User: Which surface of the target, a bacterial DUF6794 domain-containing protein, does this antibody Fv cover?

Target sequence: MVDWNYPRTVDQAVERLISDLSLKDRVYVANLAREDLYLIHISLRSHIGQELGLWSGNKDLIESCRVMSGSPELRADQCPAVILEALWKKLRETHTLREVENKGFRQCGQ

Starting heavy and light chains: VH: QVQLVQSGAEVRKPGASVKVSCKASGDTFSLYEISWVRQAPGQGLEWMGGIYLITGRTNYAQAFQGRVTITANESTSTAYMELSSLRSEDTAIYYCARGEFFTGKAGYWGAGTLVTVSS VL: DIQMTQSPSTLSASIGDRVTITCRASEGISNYLAWYQQKPGKAPKLLIYKASNLQSGAPSRFSGSGSGTDFTLTISSLQPDDFATYYCQQLDSNPETFGGGTKLEIK

Co-folded model of the target and the binder:
């Protein structure tokens, strides 16, 4: 059960998830409103937990989630929400478009 | 156990509109993209457009921009494609397909809806 | 728009042959490429997703490879059930374009 492939920090987890998203899906997530994250979280919770070893005792990632959220009692089943919000924030830095002003040009895929 | 059930065959005259439905069952409807793909007799597959179900955001192929409208009703788990100003070359089988986040696959397809445009 | 050039358009082969079909994207699509099998009067059936992952229920004689712009579908030993038309599709960017198809016929 020791698997070095699991990310150990929220930042590493986010980079793993970004590498699995197509360009069109990265743009889609980046342009979600915050309230839409709740719907995405409900549906992606199991996938995120499985892919990142949260159900398999990835203590380092859980601790990283605790530090990032300021919640020292955070459980493994609460970590996907922390990771999803971090993913969303990261994608907004690189894939959000100024839609009206930039219709003729896009920076895709960075 | 996801199943995509499409509405029945349609016959229309040139200049009319047609609206095809695609009902999904099984998984949570709002997480997926529903795409519409058509195939004219003896021809290849042509992507028309898609809708992200949670937000209603649509994307259309340039060839159909202005003639196609894709919508969804989350309460009935149904997506719709409406094609206007029909021409005889719009005669085709119209498929819906469901895409998934993180996998880049469209693993579930409807059986298709034949739309015939003739005078 | 990303163009998908699929070759050959028609391929004749015998049962037991190793068959290779190629697809080239006009721009890099990473590994966001799918392969489909379609029989007359039926919807396309997914065989390969993300360039190399075999879909559940697809026969193990099918394999996919490639990344970036150049992709292949291989059938290691052709069976009677494999005579069909094959399509690639890129799913990296909208519009999610298809290749022109390869009709695989019995020799």
């Amino acid at each position: 059960m020791v698997d070095w492939n699991y990310p150990r920090t929220v930042d590493q987890a986010v980079e793993r998830l970004i590498s699995d998203l197509s360009l069109k899906d990265r743009v889609y997530v980046a342009n979600l409103a915050r309230e839409d994250l709740y719907l995405i979280h409900i549906s992606l919770r199991s996938h995120i937990g499985q892919e990142l070893g949260l159900w398999s005792g990835n203590k380092d990632l859980i601790e990283s989630c605790r530090v990032m959220s300021g919640s020292p009692e955070l459980r493994a089943d609460q970590c996907p929400a922390v990771i999803l919000e971090a993913l969303w924030k990261k994608l907004r830095e690189t894939h959000t478009l100024r839609e009206v002003e930039n219709k003729g040009f896009r920076q895709c895929g960075q | 156990q996801v199943q995509l059930v499409q509405s029945g065959a349609e016959v229309r005259k040139p200049g009319a509109s047609v609206k095809v439905s695609c009902k999904a069952s099984g998984d949570t409807f709002s997480l997926y993209e529903i795409s519409w793909v058509r195939q004219a007799p003896g021809q290849g597959l042509e992507w028309m457009g898609g809708i992200y179900l949670i937000t209603g955001r649509t994307n259309y192929a340039q060839a159909f921009q202005g003639r196609v409208t894709i919508t969804a009703n989350e309460s009935t788990s149904t997506a719709y494609m409406e094609l206007s100003s029909l021409r005889s070359e719009d005669t085709a089988i119209y498929y819906c397909a469901r895409g998934e986040f993180f996998t880049g696959k469209a693993g579930y397809w409807g059986a298709g809806t034949l739309v015939t445009v003739s005078s | 728009d990303i163009q998908m050039t699929q070759s050959p358009s028609t391929l004749s082969a015998s049962i037991g042959d190793r068959v290779t079909i190629t697809c080239r994207a006009s721009e890099g699509i990473s590994n966001y490429l799918a392969w489909y099998q379609q029989k007359p009067g039926k919807a396309p059936k997914l065989l390969i997703y993300k360039a190399s992952n075999l879909q559940s229920g697809a026969p193990s004689r099918f394999s996919g490879s490639g990344s970036g712009t150049d992709f292949t579908l291989t059938i290691s030993s052709l069976q009677p059930d494999d005579f069909a038309t094959y399509y690639c599709q890129q799913l990296d960017s909208n519009p999610e374009t298809f290749g022109g198809g390869t009709k695989l016929e019995i020799k």

Expert: It covers a mostly helical patch. With each chain numbered sequentially, that includes target D20 to D25, Y28, and L39 to H47. The structures and binding outcomes here are computational estimates, and none has been measured.

User: What does the swap light-chain L91->F do?

Expert: L91 only grazes target S22 and K24. Predicted affinity is essentially unchanged. Although the pose shifts, the ring stays just as peripheral, so the starting design remains the current lead.

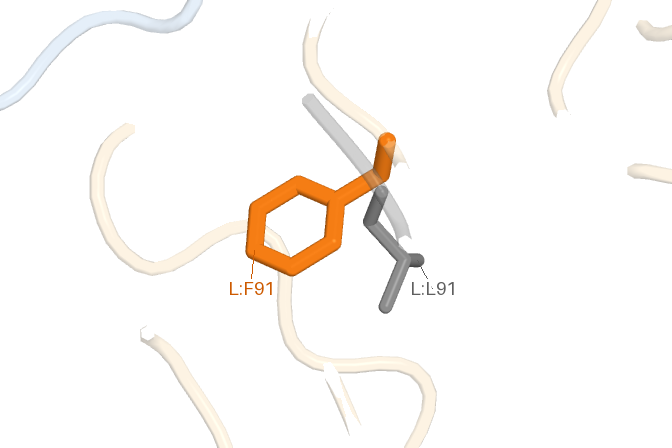
Light-chain L91->F, with no target residue near enough to draw; close-ups show old side chains gray, new ones orange and target residues blue. Throughout, dashed lines are the polar contacts of just the one model drawn; the description keeps to bonds found in a majority of the models.

User: And heavy-chain F101->L with light-chain N94->G?

Expert: F101 rests against target D25 and Y28, while N94 brushes K24. The pair is predicted to be harmless. Leucine keeps both contacts and reaches target L44, suggesting that another hydrophobic side chain can serve here. Neither swap is kept.

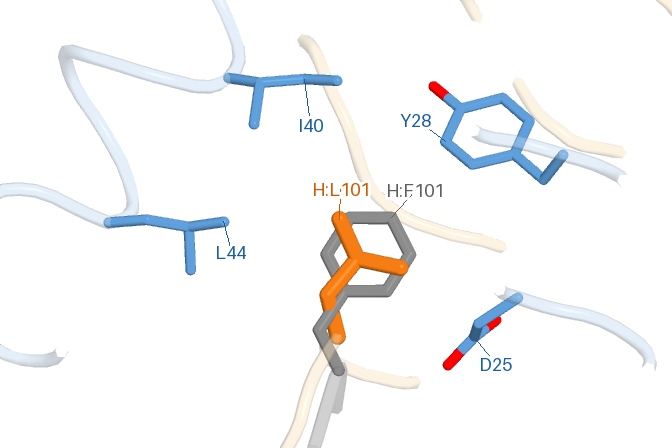
Heavy-chain F101->L near target D25, Y28, I40 and L44.

User: What about light-chain Y32->R and S93->Y?

Expert: Y32 lies against target L21 and S22 and hydrogen-bonds to the backbone from D20 to S22. S93 skims L23 and K24. This variant is predicted to bind about as well, and the current lead stands. Arginine finds backbone partners at target S19 and L21, and tyrosine meets L23, but the positive charge near target R26 may offset any benefit.

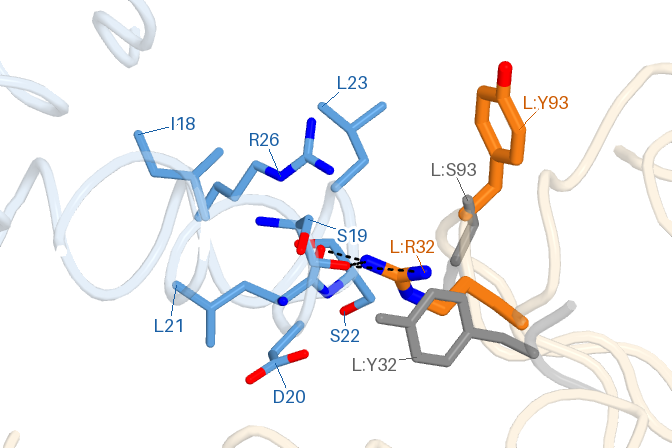
Light-chain Y32->R and S93->Y beside target I18 to L23 and R26.

User: How about heavy-chain I54->Y with light-chain D92->N?

Expert: I54 touches target Y28, L39 and I40; D92 hydrogen-bonds to the backbone of L23 and K24. Predicted affinity holds steady, and neither swap is adopted. Tyrosine retains only L39, while asparagine preserves the backbone bonding, which needs no charge.

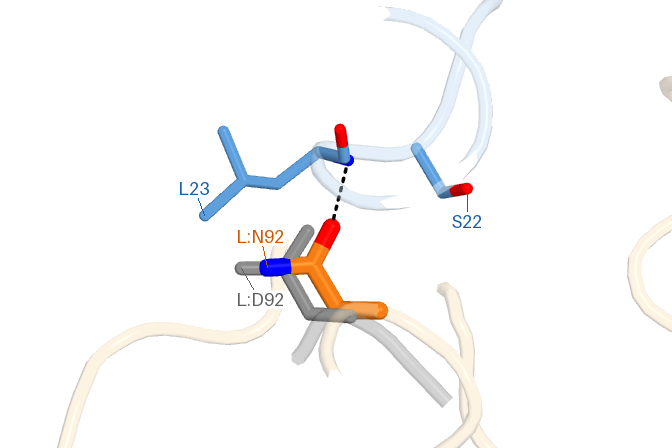
Light-chain D92->N beside target S22 and L23.

User: What happens with heavy-chain F102->T?

Expert: F102 nestles among target L17, D20, L21, L44 and H47. The swap is predicted to weaken binding and is dropped. No reliable placement emerges, plausibly because small, polar threonine cannot fill this largely hydrophobic pocket.

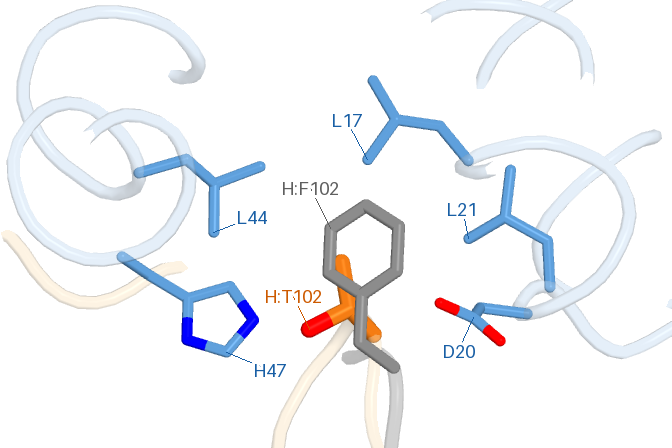
Heavy-chain F102->T with target L17, D20, L21, L44 and H47.

User: And heavy-chain F102->Y with light-chain D92->N?

Expert: These replace the pocket ring and the aspartate bonded to the target backbone. Binding is predicted to stay about level. Tyrosine keeps most pocket contacts and hydrogen-bonds to target H47, so it appears to fit, though some heavy-chain contacts elsewhere disappear. The current lead stays.

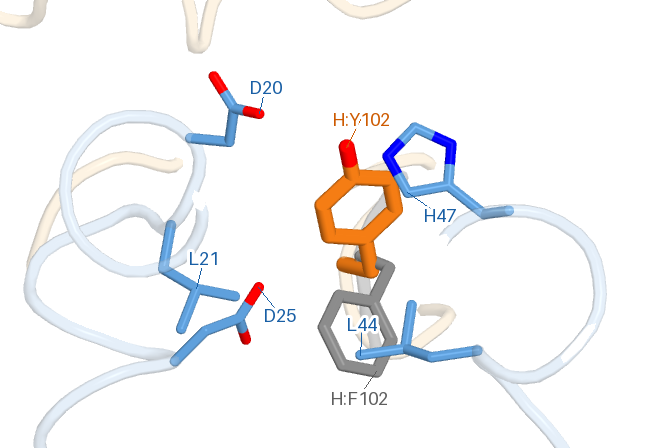
Heavy-chain F102->Y near target D20, L21, D25, L44 and H47, with the old binder overlaid on the new pose.

User: What about heavy-chain L31->N with light-chain N31->K?

Expert: The leucine touches target I40 and S43; the light-chain asparagine has no stable partner. This variant is predicted to bind more tightly and becomes the current lead. The pose shifts, heavy-chain N31 keeps I40, and heavy-chain T55 reaches target D36. The lysine makes no lasting contact here, so the contacts offer little explanation, and neither swap can take sole credit.

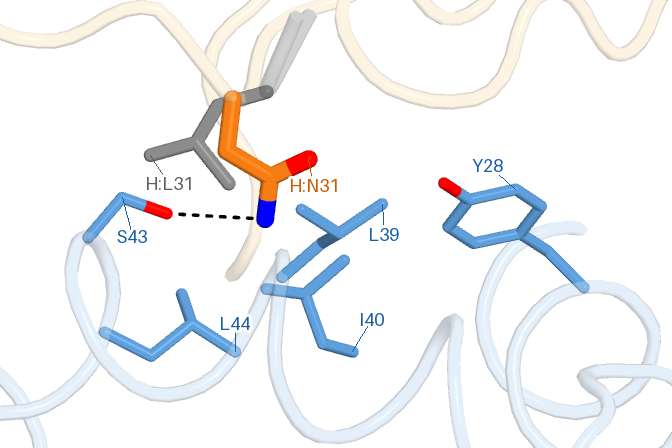
Heavy-chain L31->N near target Y28, L39, I40, S43 and L44.

User: How does heavy-chain N31->F with light-chain E96->W fare?

Expert: That asparagine touches target I40, and E96 forms a salt bridge with target K24. Predicted affinity decreases sharply, so both swaps are discarded. The complex has no dependable geometry. Tryptophan cannot balance the lysine's charge, a plausible cause, although the phenylalanine may contribute.

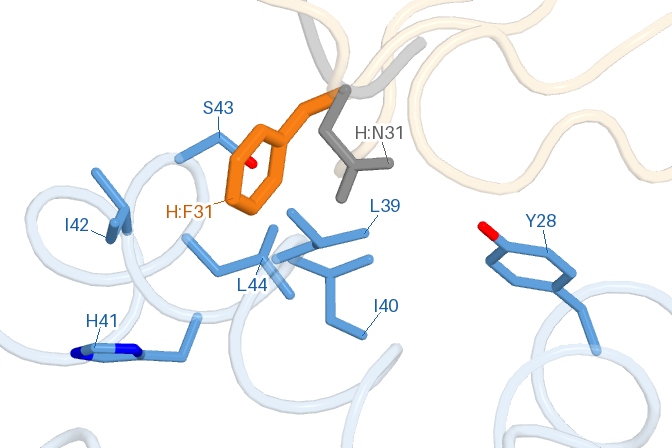
Heavy-chain N31->F near target Y28 and L39 to L44, with the variant overlaid on the earlier pose.

User: What does light-chain Y32->F do?

Expert: In the current lead, Y32 contacts target L21 and S22 and hydrogen-bonds to the backbone of D20 and L21. Removing its hydroxyl is predicted to strengthen binding, and the swap is carried forward. The ring now lies along target D20, L21 and S22, while light-chain K50 gains a salt bridge with D20. Close packing and that charge pair may outweigh the lost hydrogen bonds.

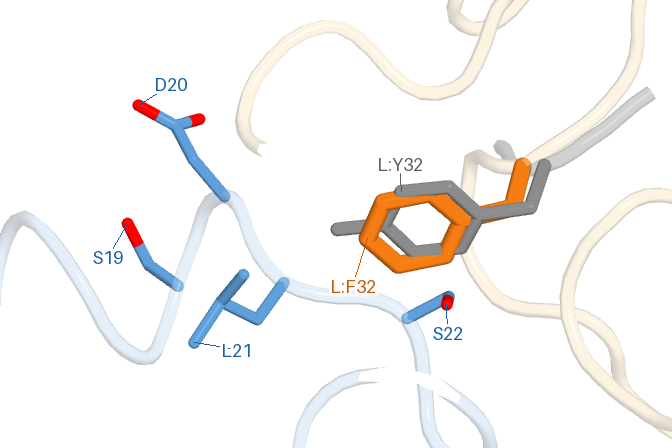
Light-chain Y32->F beside target S19, D20, L21 and S22.

User: And light-chain F32->L with E96->F?

Expert: F32 covers target D20 to S22, and E96 pairs with K24. The combination is predicted to be very harmful and is set aside. It yields no trustworthy arrangement. Losing E96's charge is again a suspect, but so is losing the ring at position 32.

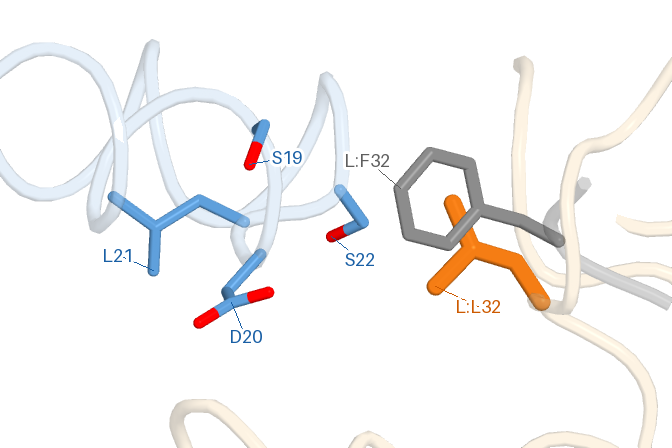
Light-chain F32->L beside target S19, D20, L21 and S22.

User: What about heavy-chain A106->N with light-chain N94->Y?

Expert: A106 has no consistent target contact, while N94 touches target K24. Predicted affinity increases, making this the current lead. Tyrosine also lies against K24, perhaps giving its long side chain a broader surface, and N106 still has no steady partner. As the pose shifts, heavy-chain N31 reaches target Y28 and L39, and heavy-chain F102 gains a backbone hydrogen bond to D25, but heavy-chain E33 loses its salt bridge with K24. The swaps' contributions cannot be separated.

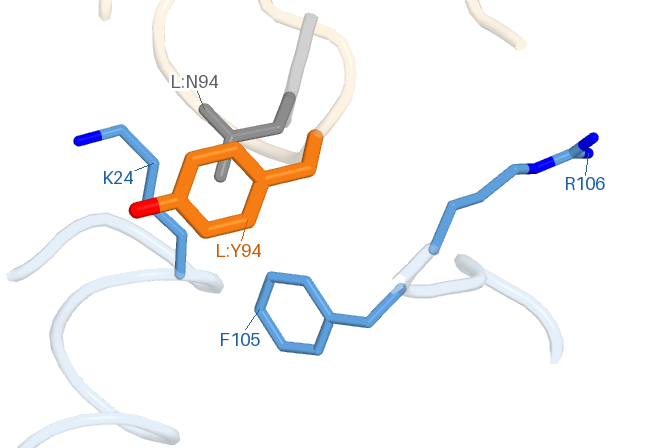
Light-chain N94->Y near target K24, F105 and R106.

User: How about heavy-chain F102->I with light-chain G28->F?

Expert: F102 now contacts target D20, L21, D25, L44 and H47; G28 is at the fringe, near target K103. The variant is predicted to bind more weakly and is not kept. Isoleucine loses D20 and the backbone bond to D25, and F28 finds no regular partner. Together with the threonine result, this suggests the pocket prefers a ring, though replacing glycine could also matter.

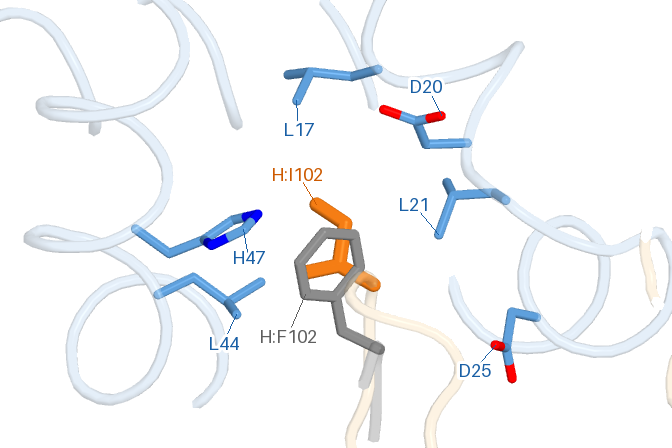
Heavy-chain F102->I with target L17, D20, L21, D25, L44 and H47.

User: And heavy-chain N31->L with R57->Y?

Expert: Heavy-chain N31 hydrogen-bonds to target Y28 and touches L39. R57 hydrogen-bonds to the backbone of target Y28 and N31. Little change in binding is predicted, so the current lead holds. In a shifted pose, leucine meets target I40 and L44, and tyrosine leans on Y28. New contacts may compensate for the lost hydrogen bonds.

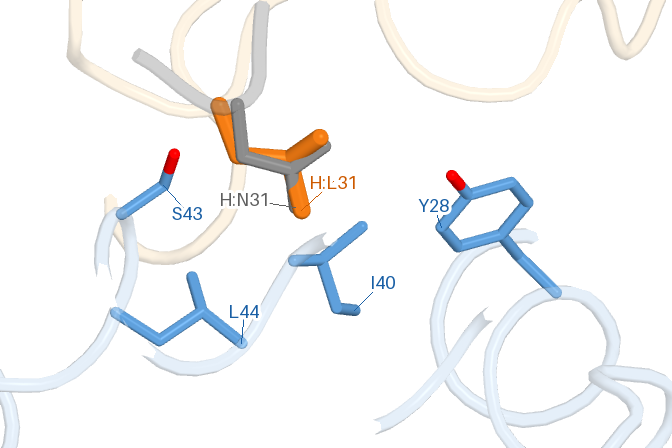
Heavy-chain N31->L near target Y28, I40, S43 and L44, with the old binder overlaid on the new pose.

User: What happens with light-chain E27->Y and D92->N?

Expert: E27 grazes target K103, while D92 forms a salt bridge with it and bonds to the L23 and K24 backbone. The pair is predicted to be harmless but is not adopted. Y27 makes no persistent contact, and N92 keeps only the backbone bonds, suggesting that the K103 bridge is dispensable.

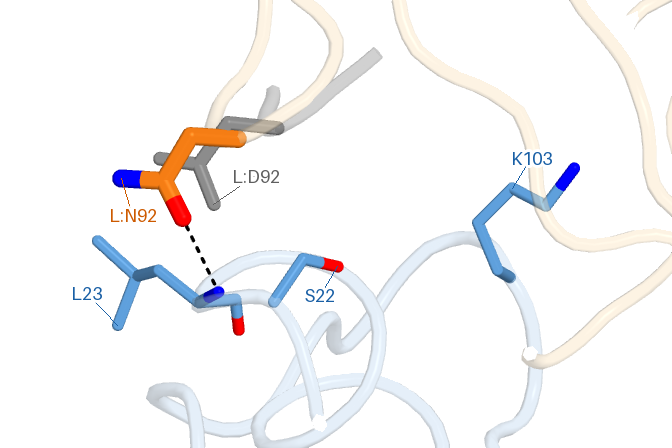
Light-chain D92->N near target S22, L23 and K103.

User: What about heavy-chain F102->Y alone?

Expert: F102 occupies the pocket between target D20, L21, L44 and H47. Predicted affinity stays about the same, as does the current lead. Tyrosine keeps those contacts and adds hydrogen bonds to D20 and H47, which may merely repay the cost of taking its hydroxyl out of water.

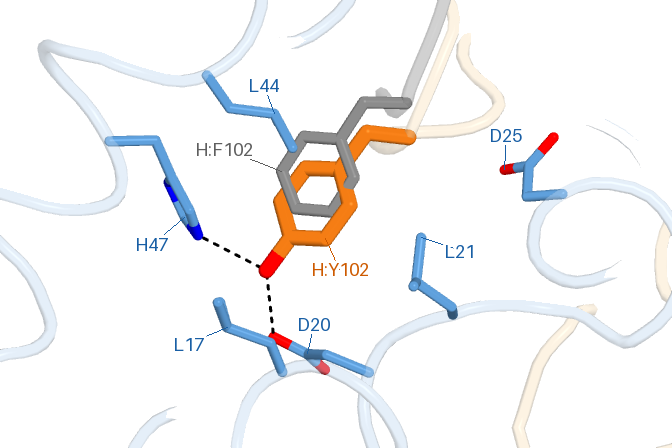
Heavy-chain F102->Y with target L17, D20, L21, D25, L44 and H47.

User: Which design comes out best overall?

Expert: The one carrying heavy-chain L31->N and A106->N with light-chain N31->K, Y32->F and N94->Y. It is predicted to bind far more tightly than the start, with a confidently modelled interface in which light-chain K31 now forms a salt bridge with target D20.

Final heavy and light chains: VH: QVQLVQSGAEVRKPGASVKVSCKASGDTFSNYEISWVRQAPGQGLEWMGGIYLITGRTNYAQAFQGRVTITANESTSTAYMELSSLRSEDTAIYYCARGEFFTGKNGYWGAGTLVTVSS VL: DIQMTQSPSTLSASIGDRVTITCRASEGISKFLAWYQQKPGKAPKLLIYKASNLQSGAPSRFSGSGSGTDFTLTISSLQPDDFATYYCQQLDSYPETFGGGTKLEIK

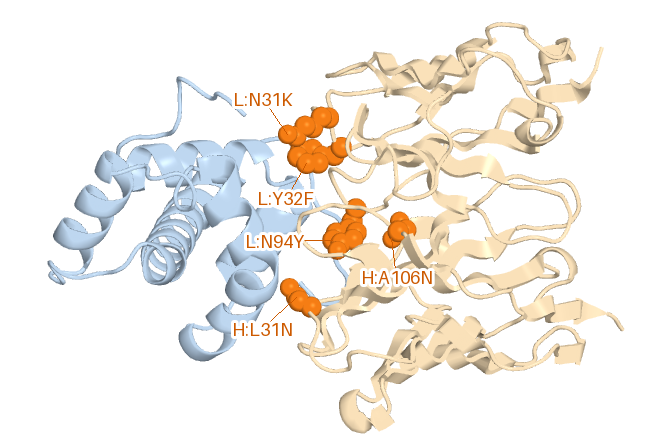
The final complex, with the target pale blue, the binder pale orange and side chains that differ from the start as orange spheres.

User: So what does this target want from a binder?

Expert: The predictions favor an aromatic ring, phenylalanine or tyrosine, at heavy-chain 102 in the pocket around target L21, L44 and H47, with a hydrophobic neighbor at 101 against Y28. Along target D20 to S22, they favor phenylalanine over tyrosine at light-chain 32, with lysines nearby to meet D20. Around target K24, the best design places an acid at light-chain 96, tyrosine at 94, and backbone hydrogen bonds from 92, where aspartate or asparagine serves. Heavy-chain 31 and 57 contact target Y28 but appear more adaptable.

The predictions argue against smaller, nonaromatic side chains at heavy-chain 102. They also warn against trading light-chain E96 for an aromatic residue, although both such variants carry a second swap that may share the blame.